Substitutions in an Antibody Fv Against a Vibrio Phage-Associated Protein

The target is a phage-associated protein of the BcepMu gp16 family, from Vibrio.

Target sequence: MKKVTSPLSAEQFNALKSGFVKQGTSFSRWCLDHGLNRANTKSAILGSWNGPKACELRTEAVIASGIYNELI

Starting Fv, with its heavy chain (HC) and light chain (LC) each numbered sequentially: VH: EVQLVQSGAEVKKPGSSVKVSCKASGYTFTSYYMNWVRQAPGQGLEWMGEIDPSVGQAFYAQKFQGRVTITADKSTSTAYMELSSLRSEDTAVYYCARRAGRLLSQGQLLYWGQGTTVTVSS VL: DIQMTQSPSSLSASVGDRVTITCRISENIGDYLAWYQQKPGKAPKLLIYAADKLEDGVPSRFSGSGSGTDFTLTISSLQPEDFATYYCQHYELFPHTFGQGTKLEIK

Predicted starting complex, target first:
């Protein structure tokens, strides 16, 4: 797998949230489970914050949500 | 104290399946990926796959794709690895191992189970 | 697939020696590399993570260096308990790949 270096669009972020719901959880719950700040994680996903650590966090969220293959 | 306790040794015939369990304690089970690593006698370590128990999504090494199934039971804090269509070369010690942290940058394997010996013989 | 090659495959050394083990990876993995020690009949033990960070409780004679494709584990002064097999591991995303191992034996 490769890192998700491009920020997600608002539509892609909605798909990410729906991906968590399909797995019986939520974006917010997944953040809590992994010790992540929800606001910071959303910022990394949408690109308000886009450094190397933001890219890692975006990648983890995309993978865990199950939408990785839809984005590439 | 983090502990990973694996099920006991198994002797299997070629063509059968084995399911090894790994019961976790001392931490929040859903917060960390659980890995499976095997080691054939006299051989090196071989990564088989891992699971995110919070979502139930598993990832597999290409070599084992189609023969291995990794699952997690949140209610018992237990991960499972099932290997099907067993062959003699699947004789190995099977380890579960947890990531050191919750993030991709913390993917090193800090906590290991005691290992489960699976012997495949005719 | 990422290929990982450890060198040497085996090594004989004496107590007090400085030992260097290398790990070469076919792709740039940044610093997502760990080193493990394994003694016969035991699970591996994490020594080094993030290429050069010492895990808590690991003696300071162990050190790691490198980035990208070439990594080194160094033991500055061998002790009797250091005779074991050593593995490098890449953990940048999936898959996680181990090197083939380096067996360190008493001379």
């Amino acid at each position: 797998m490769k890192k998700v270096t491009s920020p997600l669009s608002a539509e892609q972020f909605n798909a990410l949230k729906s991906g968590f719901v399909k797995q019986g959880t939520s974006f917010s719950r997944w953040c809590l489970d992994h010790g992540l700040n929800r606001a910071n994680t959303k910022s990394a996903i949408l690109g308000s914050w886009n450094g190397p650590k933001a890219c890692e966090l975006r990648t983890e969220a995309v993978i865990a949500s199950g939408i990785y293959n839809e984005l590439i | 104290e983090v502990q990973l306790v694996q099920s006991g040794a198994e002797v299997k015939k070629p063509g059968s399946s084995v399911k090894v369990s790994c019961k976790a304690s001392g931490y929040t089970f859903t917060s960390y990926y659980m890995n499976w690593v095997r080691q054939a006698p006299g051989q090196g370590l071989e990564w088989m796959g891992e699971i995110d128990p919070s979502v139930g999504q598993a990832f597999y090494a290409q070599k084992f794709q189609g023969r291995v199934t990794i699952t997690a039971d949140k209610s018992t804090s237990t991960a499972y690895m099932e290997l099907s269509s067993l062959r003699s070369e699947d004789t190995a010690v099977y380890y579960c191992a947890r990531r050191a942290g919750r993030l991709l940058s913390q993917g090193q394997l800090l906590y290991w189970g005691q290992g489960t010996t699976v012997t495949v013989s005719s | 697939d990422i290929q990982m090659t450890q060198s040497p495959s085996s090594l004989s050394a004496s107590v007090g020696d400085r030992v260097t083990i290398t790990c070469r990876i076919s792709e740039n993995i940044g610093d997502y590399l760990a080193w493990y020690q394994q003694k016969p009949g035991k699970a591996p033990k994490l020594l080094i993570y993030a290429a050069d960070k010492l895990e808590d409780g690991v003696p300071s004679r162990f050190s790691g260096s490198g980035s990208g494709t070439d990594f080194t584990l160094t033991i500055s002064s061998l002790q009797p308990e250091d005779f074991a097999t050593y593995y490098c591991q890449h953990y940048e995303l999936f898959p996680h790949t181990f090197g083939q191992g380096t067996k360190l034996e008493i001379k």

Every structure here is a computed model, and every effect on binding is predicted from those models rather than measured.

1. Problem: Is the HC S54K mutant a better binder than the starting design, our first template? Solution: No, it is predicted to be a far poorer one. In CDR-H2, HC S54 rests against target D33 and hydrogen-bonds to target H34. Lysine might seem a natural partner for the aspartate, yet the mutant cannot be placed reliably on the target. Perhaps a long, charged side chain does not fit where serine makes its short-range bond.

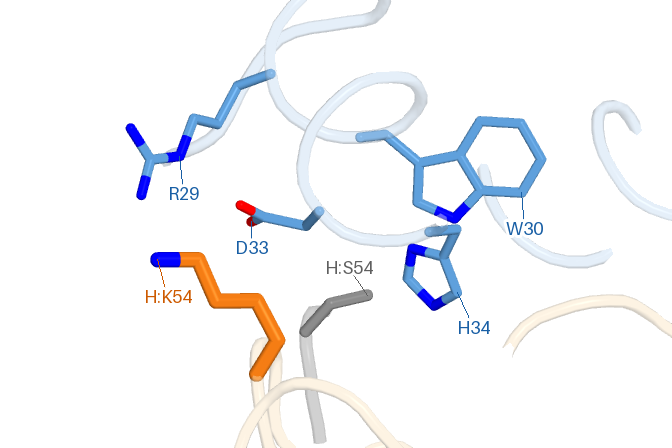
HC S54K beside target R29, W30, D33 and H34, with the old side chain in gray, the new one in orange and target residues in blue. Here and below, any dashes link polar atoms that lie close in one sampled model; only those that persist from model to model count as bonds in the text.

2. Problem: What happens to affinity when HC L104A is introduced? Solution: Predicted affinity falls sharply. This CDR-H3 leucine lies against target T59 and E60, and its backbone hydrogen-bonds to that glutamate. With alanine, no dependable binding arrangement emerges. Alanine has the same backbone to offer, so the leucine side chain is probably needed to seat this part of the loop.

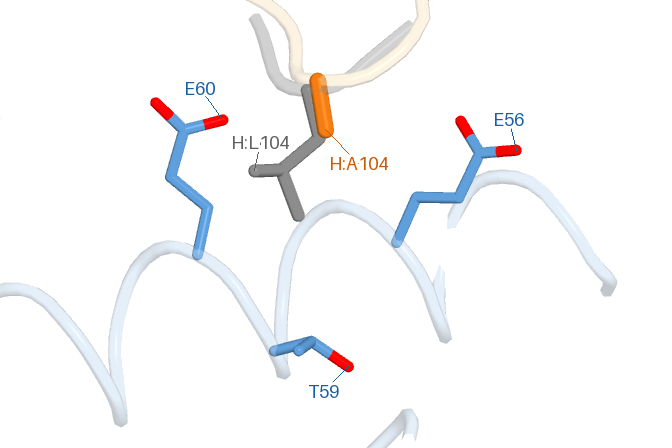
HC L104A laid onto the template's pose, with target E56, T59 and E60.

3. Problem: What is HC R102V likely to do to binding? Solution: It is expected to diminish it greatly. HC R102, also in CDR-H3, leans on target H34 and G35 and bonds to the histidine through its backbone. The valine mutant's position on the target is uncertain. A short, beta-branched side chain may lack the reach to cover this surface, or may change the shape of the loop.

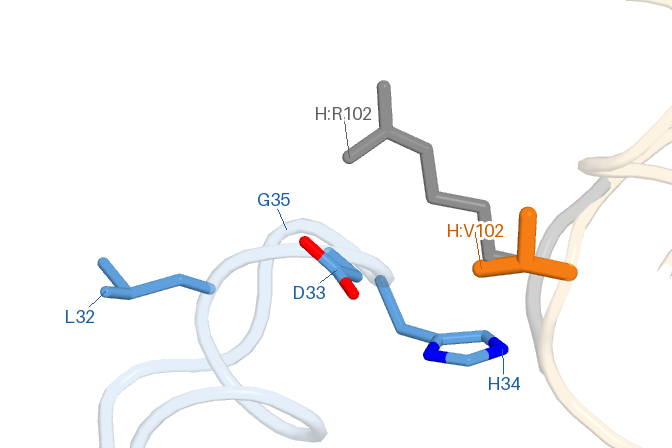
HC R102V with target L32, D33, H34 and G35.

4. Problem: Would HC L104H be a gain or a loss for binding? Solution: A large predicted loss. Histidine is much closer to leucine in size than alanine is, but the model again finds no convincing complex in place of the one with leucine against target T59 and E60. Together, the two mutants suggest that this position needs nonpolar character and a suitable shape as well as bulk.

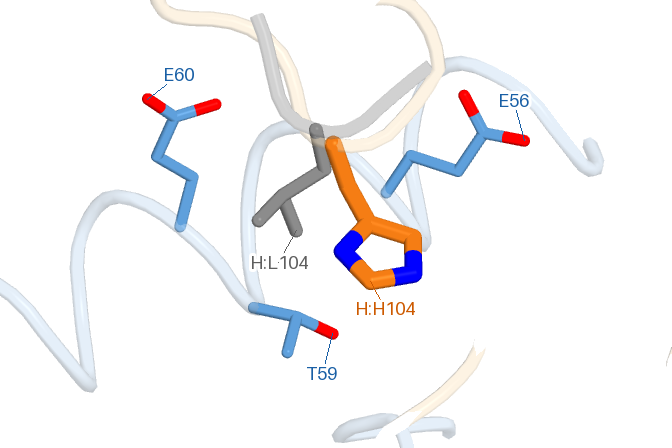
HC L104H superposed on the template's pose, near target E56, T59 and E60.

5. Problem: If HC D52Y were the only difference from the template, would binding remain the same? Solution: No, it is predicted to increase. The CDR-H2 aspartate only grazes target W30, H34 and A64, whereas tyrosine settles against A64, and the antibody shifts on the target. HC S54 gives up target D33 and H34 for a hydrogen bond to target Q23, and HC S31 loses its bond to the backbone of target D33. Meanwhile HC V55 reaches target G66, and HC Q57 meets target I63. An aromatic ring plausibly suits this largely nonpolar patch better than a carboxylate, though the new orientation may matter as much. This mutant becomes the template.

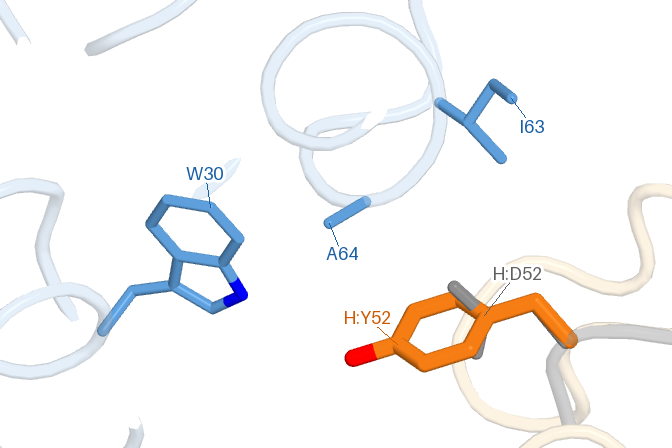
HC D52Y with target W30, I63 and A64, the previous binder laid onto the new pose.

6. Problem: Does the HC L103M mutant bind better than the template? Solution: Yes, it is modelled as the better binder. In the shifted complex, leucine contacts target H34. Methionine keeps that contact and extends to target L36 and E60, probably because its unbranched, flexible chain can follow the surface between them. HC M103 joins the template.

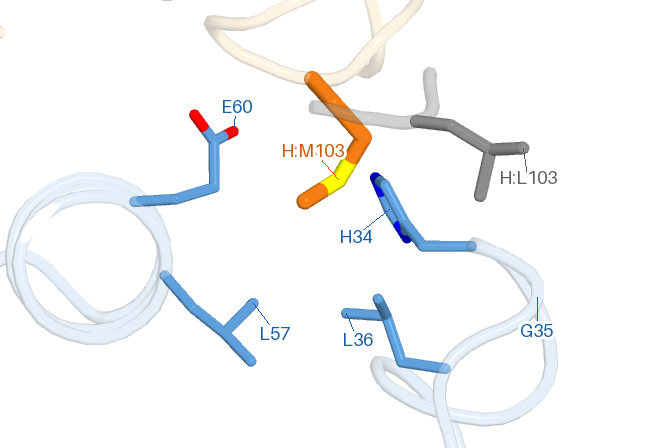
HC L103M among target H34, G35, L36, L57 and E60.

7. Problem: How does affinity respond to HC Q57R? Solution: Computed affinity drops steeply. The CDR-H2 glutamine lies along target I63 and Y68 and hydrogen-bonds to target N69. The arginine mutant yields no trustworthy placement, so we have no new contacts to inspect. Its extra length and charge may be incompatible with the fit that the neutral amide achieves.

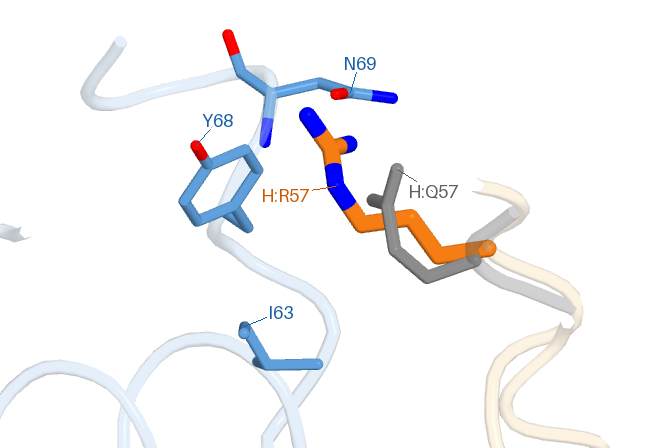
HC Q57R laid onto the template's pose, with target I63, Y68 and N69.

8. Problem: What should we expect HC M103N to do to binding? Solution: Diminish it considerably, by prediction. Where methionine spans target H34, L36 and E60, the shorter, polar asparagine merely brushes H34 and E60. The neighboring HC L104 also loses its backbone hydrogen bond to target E60, and LC E92 ends up near the like-charged target E56. The inference is that a long nonpolar side chain here helps hold the surrounding interface in register.

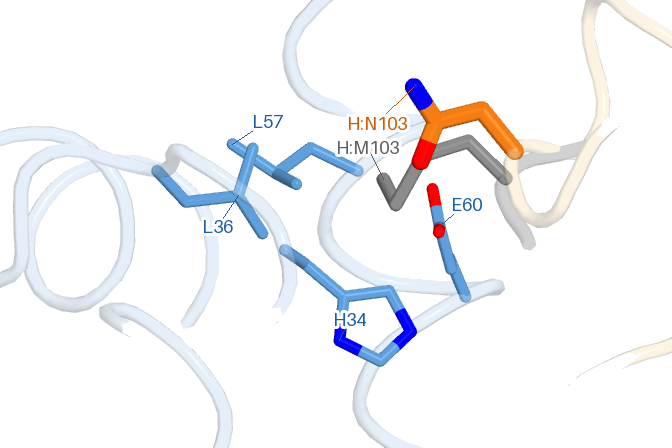
HC M103N with target H34, L36, L57 and E60.

9. Problem: Is HC Q57L a gain or a loss? Solution: A large loss in modelled binding. Leucine preserves glutamine's contacts with target I63 and Y68, but it cannot form the hydrogen bond to target N69. That points to the amide as the valuable feature. Since arginine also fares badly here, simply carrying a hydrogen-bond donor seems insufficient without suitable length and geometry.

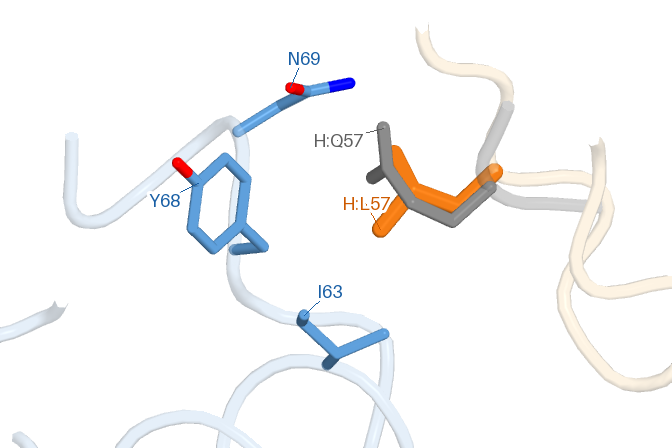
HC Q57L beside target I63, Y68 and N69.

10. Problem: With HC R102F as the only substitution, would binding stay the same? Solution: No, computed binding increases. In the template, arginine touches target H34 and hydrogen-bonds to the backbone of target D33. Phenylalanine forfeits that bond but nestles among target W30, H34, E60 and A64. This broader contact apparently outweighs both the lost bond and some lost packing between HC L104 and target E60. Recall that valine is nonpolar too: the ring's reach may explain the contrast, although valine is tested on an earlier template. HC F102 is carried forward.

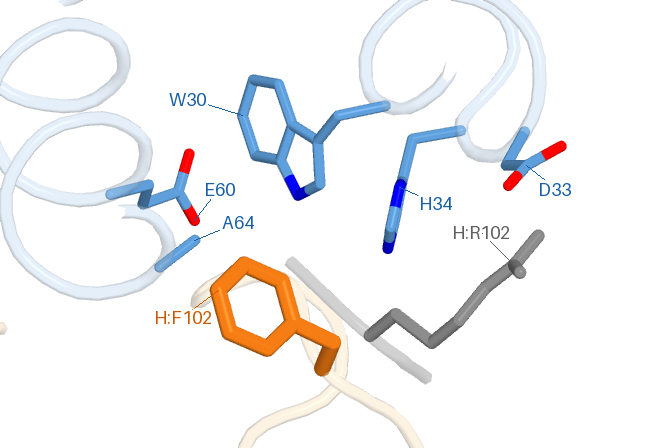
HC R102F with target W30, D33, H34, E60 and A64.

11. Problem: Does LC Y32R make a better binder than the template? Solution: No, the two are predicted to be on par. The CDR-L1 tyrosine hydrogen-bonds to target K53 and E56 and rests against the latter. Arginine replaces these interactions with a salt bridge to target E56, which looks like an even trade. The template keeps its tyrosine.

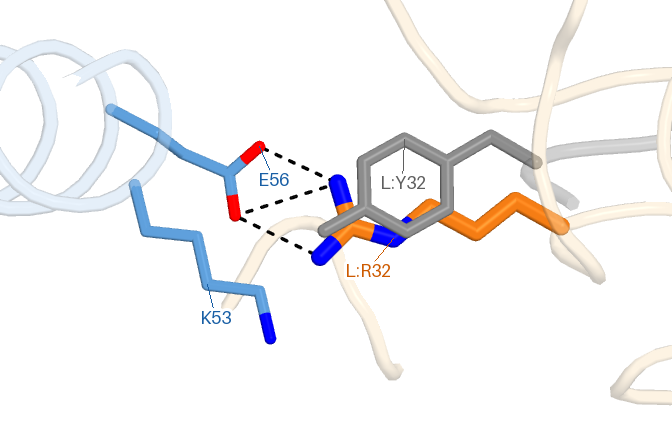
LC Y32R with target K53 and E56.

12. Problem: What happens to affinity when HC F102L and LC Y32F are introduced together? Solution: Predicted affinity falls. HC L102 retains target H34 but loses the ring's contacts with target W30, E60 and A64. LC F32, lacking the hydroxyl, makes no hydrogen bonds to target K53 or E56 and only skims the glutamate. Either change could be costly, and we cannot divide the effect between them. Neither is kept.

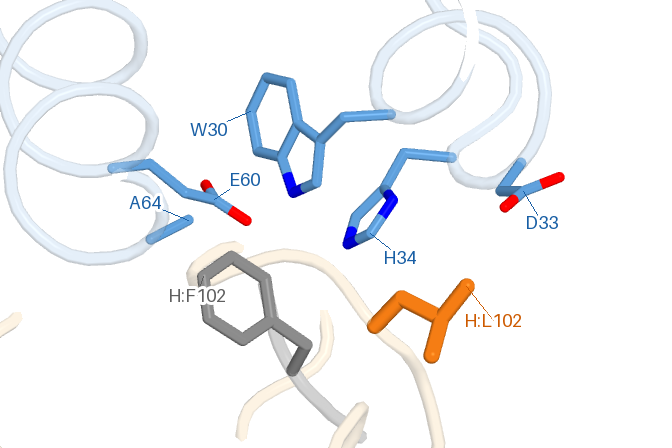
HC F102L with target W30, D33, H34, E60 and A64.

13. Problem: What is the likely effect of HC Y33F on binding? Solution: It is expected to enhance it. This CDR-H1 residue makes only glancing contact with target I63, whether it is tyrosine or phenylalanine, so its own contacts do not explain the result. Elsewhere, HC F102 gains contact with target I63, and HC L104 closes back onto target E60. Removing the hydroxyl may let CDR-H3 settle more snugly. HC F33 enters the template.

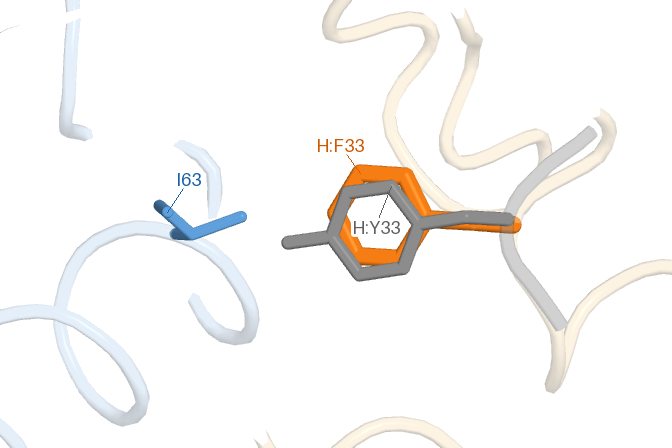
HC Y33F near target I63.

14. Problem: Would HC Q108R count as a gain or a loss for binding? Solution: Neither one, according to the prediction. Although the position belongs to CDR-H3, neither glutamine nor arginine makes any consistent contact with the target. The added charge presumably has no partner within reach, and the template is unchanged.

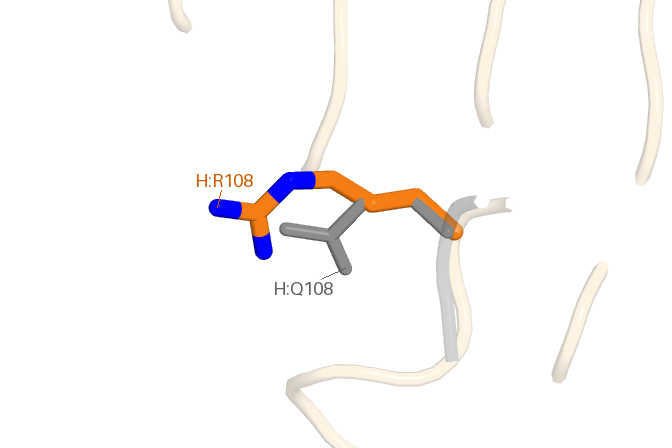
HC Q108R, with no target residue close enough to be drawn.

15. Problem: If LC Y32R and LC F94P were the only differences from the template, would binding remain the same? Solution: No, it is predicted to increase. LC R32 swaps tyrosine's hydrogen bond and packing with target E56 for a salt bridge. In CDR-L3, LC P94 stays against target M1, as phenylalanine does, and restores a backbone-to-backbone hydrogen bond with it that the starting design has but the template lacks. HC L104 and LC L93 also gather around target M1, perhaps because proline stiffens CDR-L3 in a helpful shape. LC Y32R alone is neutral on an earlier template, which hints at a role for the proline, but LC F94P is never tested alone, so the credit belongs to the pair. Both are kept.

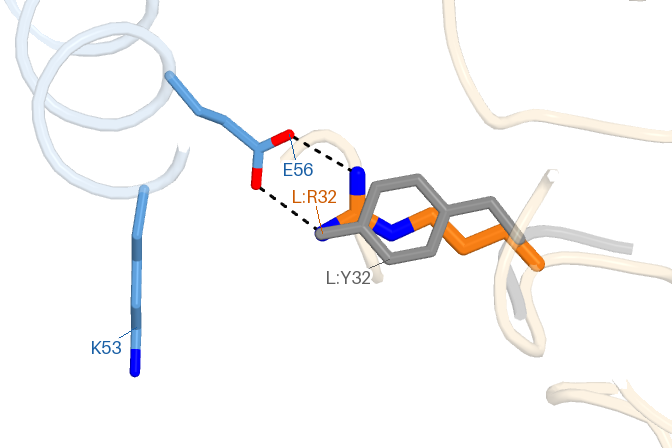
LC Y32R beside target K53 and E56.

This last mutant is the best design overall. It carries HC Y33F, D52Y, R102F and L103M together with LC Y32R and F94P. It is predicted to bind far better than the starting design, and its interface is modelled with confidence.

Final sequence: VH: EVQLVQSGAEVKKPGSSVKVSCKASGYTFTSYFMNWVRQAPGQGLEWMGEIYPSVGQAFYAQKFQGRVTITADKSTSTAYMELSSLRSEDTAVYYCARRAGFMLSQGQLLYWGQGTTVTVSS VL: DIQMTQSPSSLSASVGDRVTITCRISENIGDRLAWYQQKPGKAPKLLIYAADKLEDGVPSRFSGSGSGTDFTLTISSLQPEDFATYYCQHYELPPHTFGQGTKLEIK

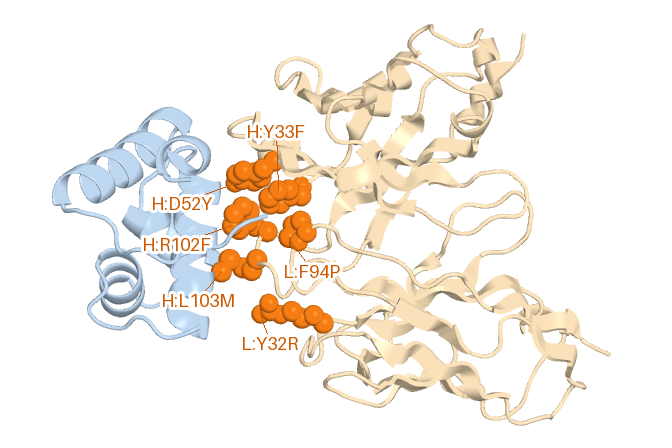
The whole final complex, with the target in pale blue, the binder in pale orange and the side chains that differ from the start as orange spheres.

What, then, does this target want from a binder? The predictions favor sizeable nonpolar side chains in CDR-H3, set against a mostly helical surface. An aromatic ring at HC 102 covers target W30, E60, I63 and A64. Methionine at HC 103 stretches across target H34, L36 and E60, and leucine at HC 104 meets target M1, E56 and E60 while its backbone bonds to E60. Around this core, the models prefer tyrosine to aspartate at HC 52, facing target A64, and phenylalanine to tyrosine at HC 33, where the benefit seems indirect.

In CDR-H2 they also favor neutral hydrogen-bonding side chains: glutamine at HC 57 for target N69, and serine at HC 54, which ends up bonded to target Q23. HC V55 and F59 add nonpolar contact, though neither is varied. On the light chain, the favored pairing is arginine at LC 32, opposite target E56, with proline at LC 94, against target M1. LC E92 remains close to target E56, a possible repulsion that goes untested.

The predictions argue against small or polar replacements in the CDR-H3 core, such as valine at HC 102, asparagine at HC 103, and alanine or histidine at HC 104. They also disfavor lysine at HC 54, arginine or leucine at HC 57, and giving up the HC 102 ring together with the LC 32 hydroxyl. Despite the acidic residues at this site, no single substitution to lysine or arginine tried here improves predicted binding.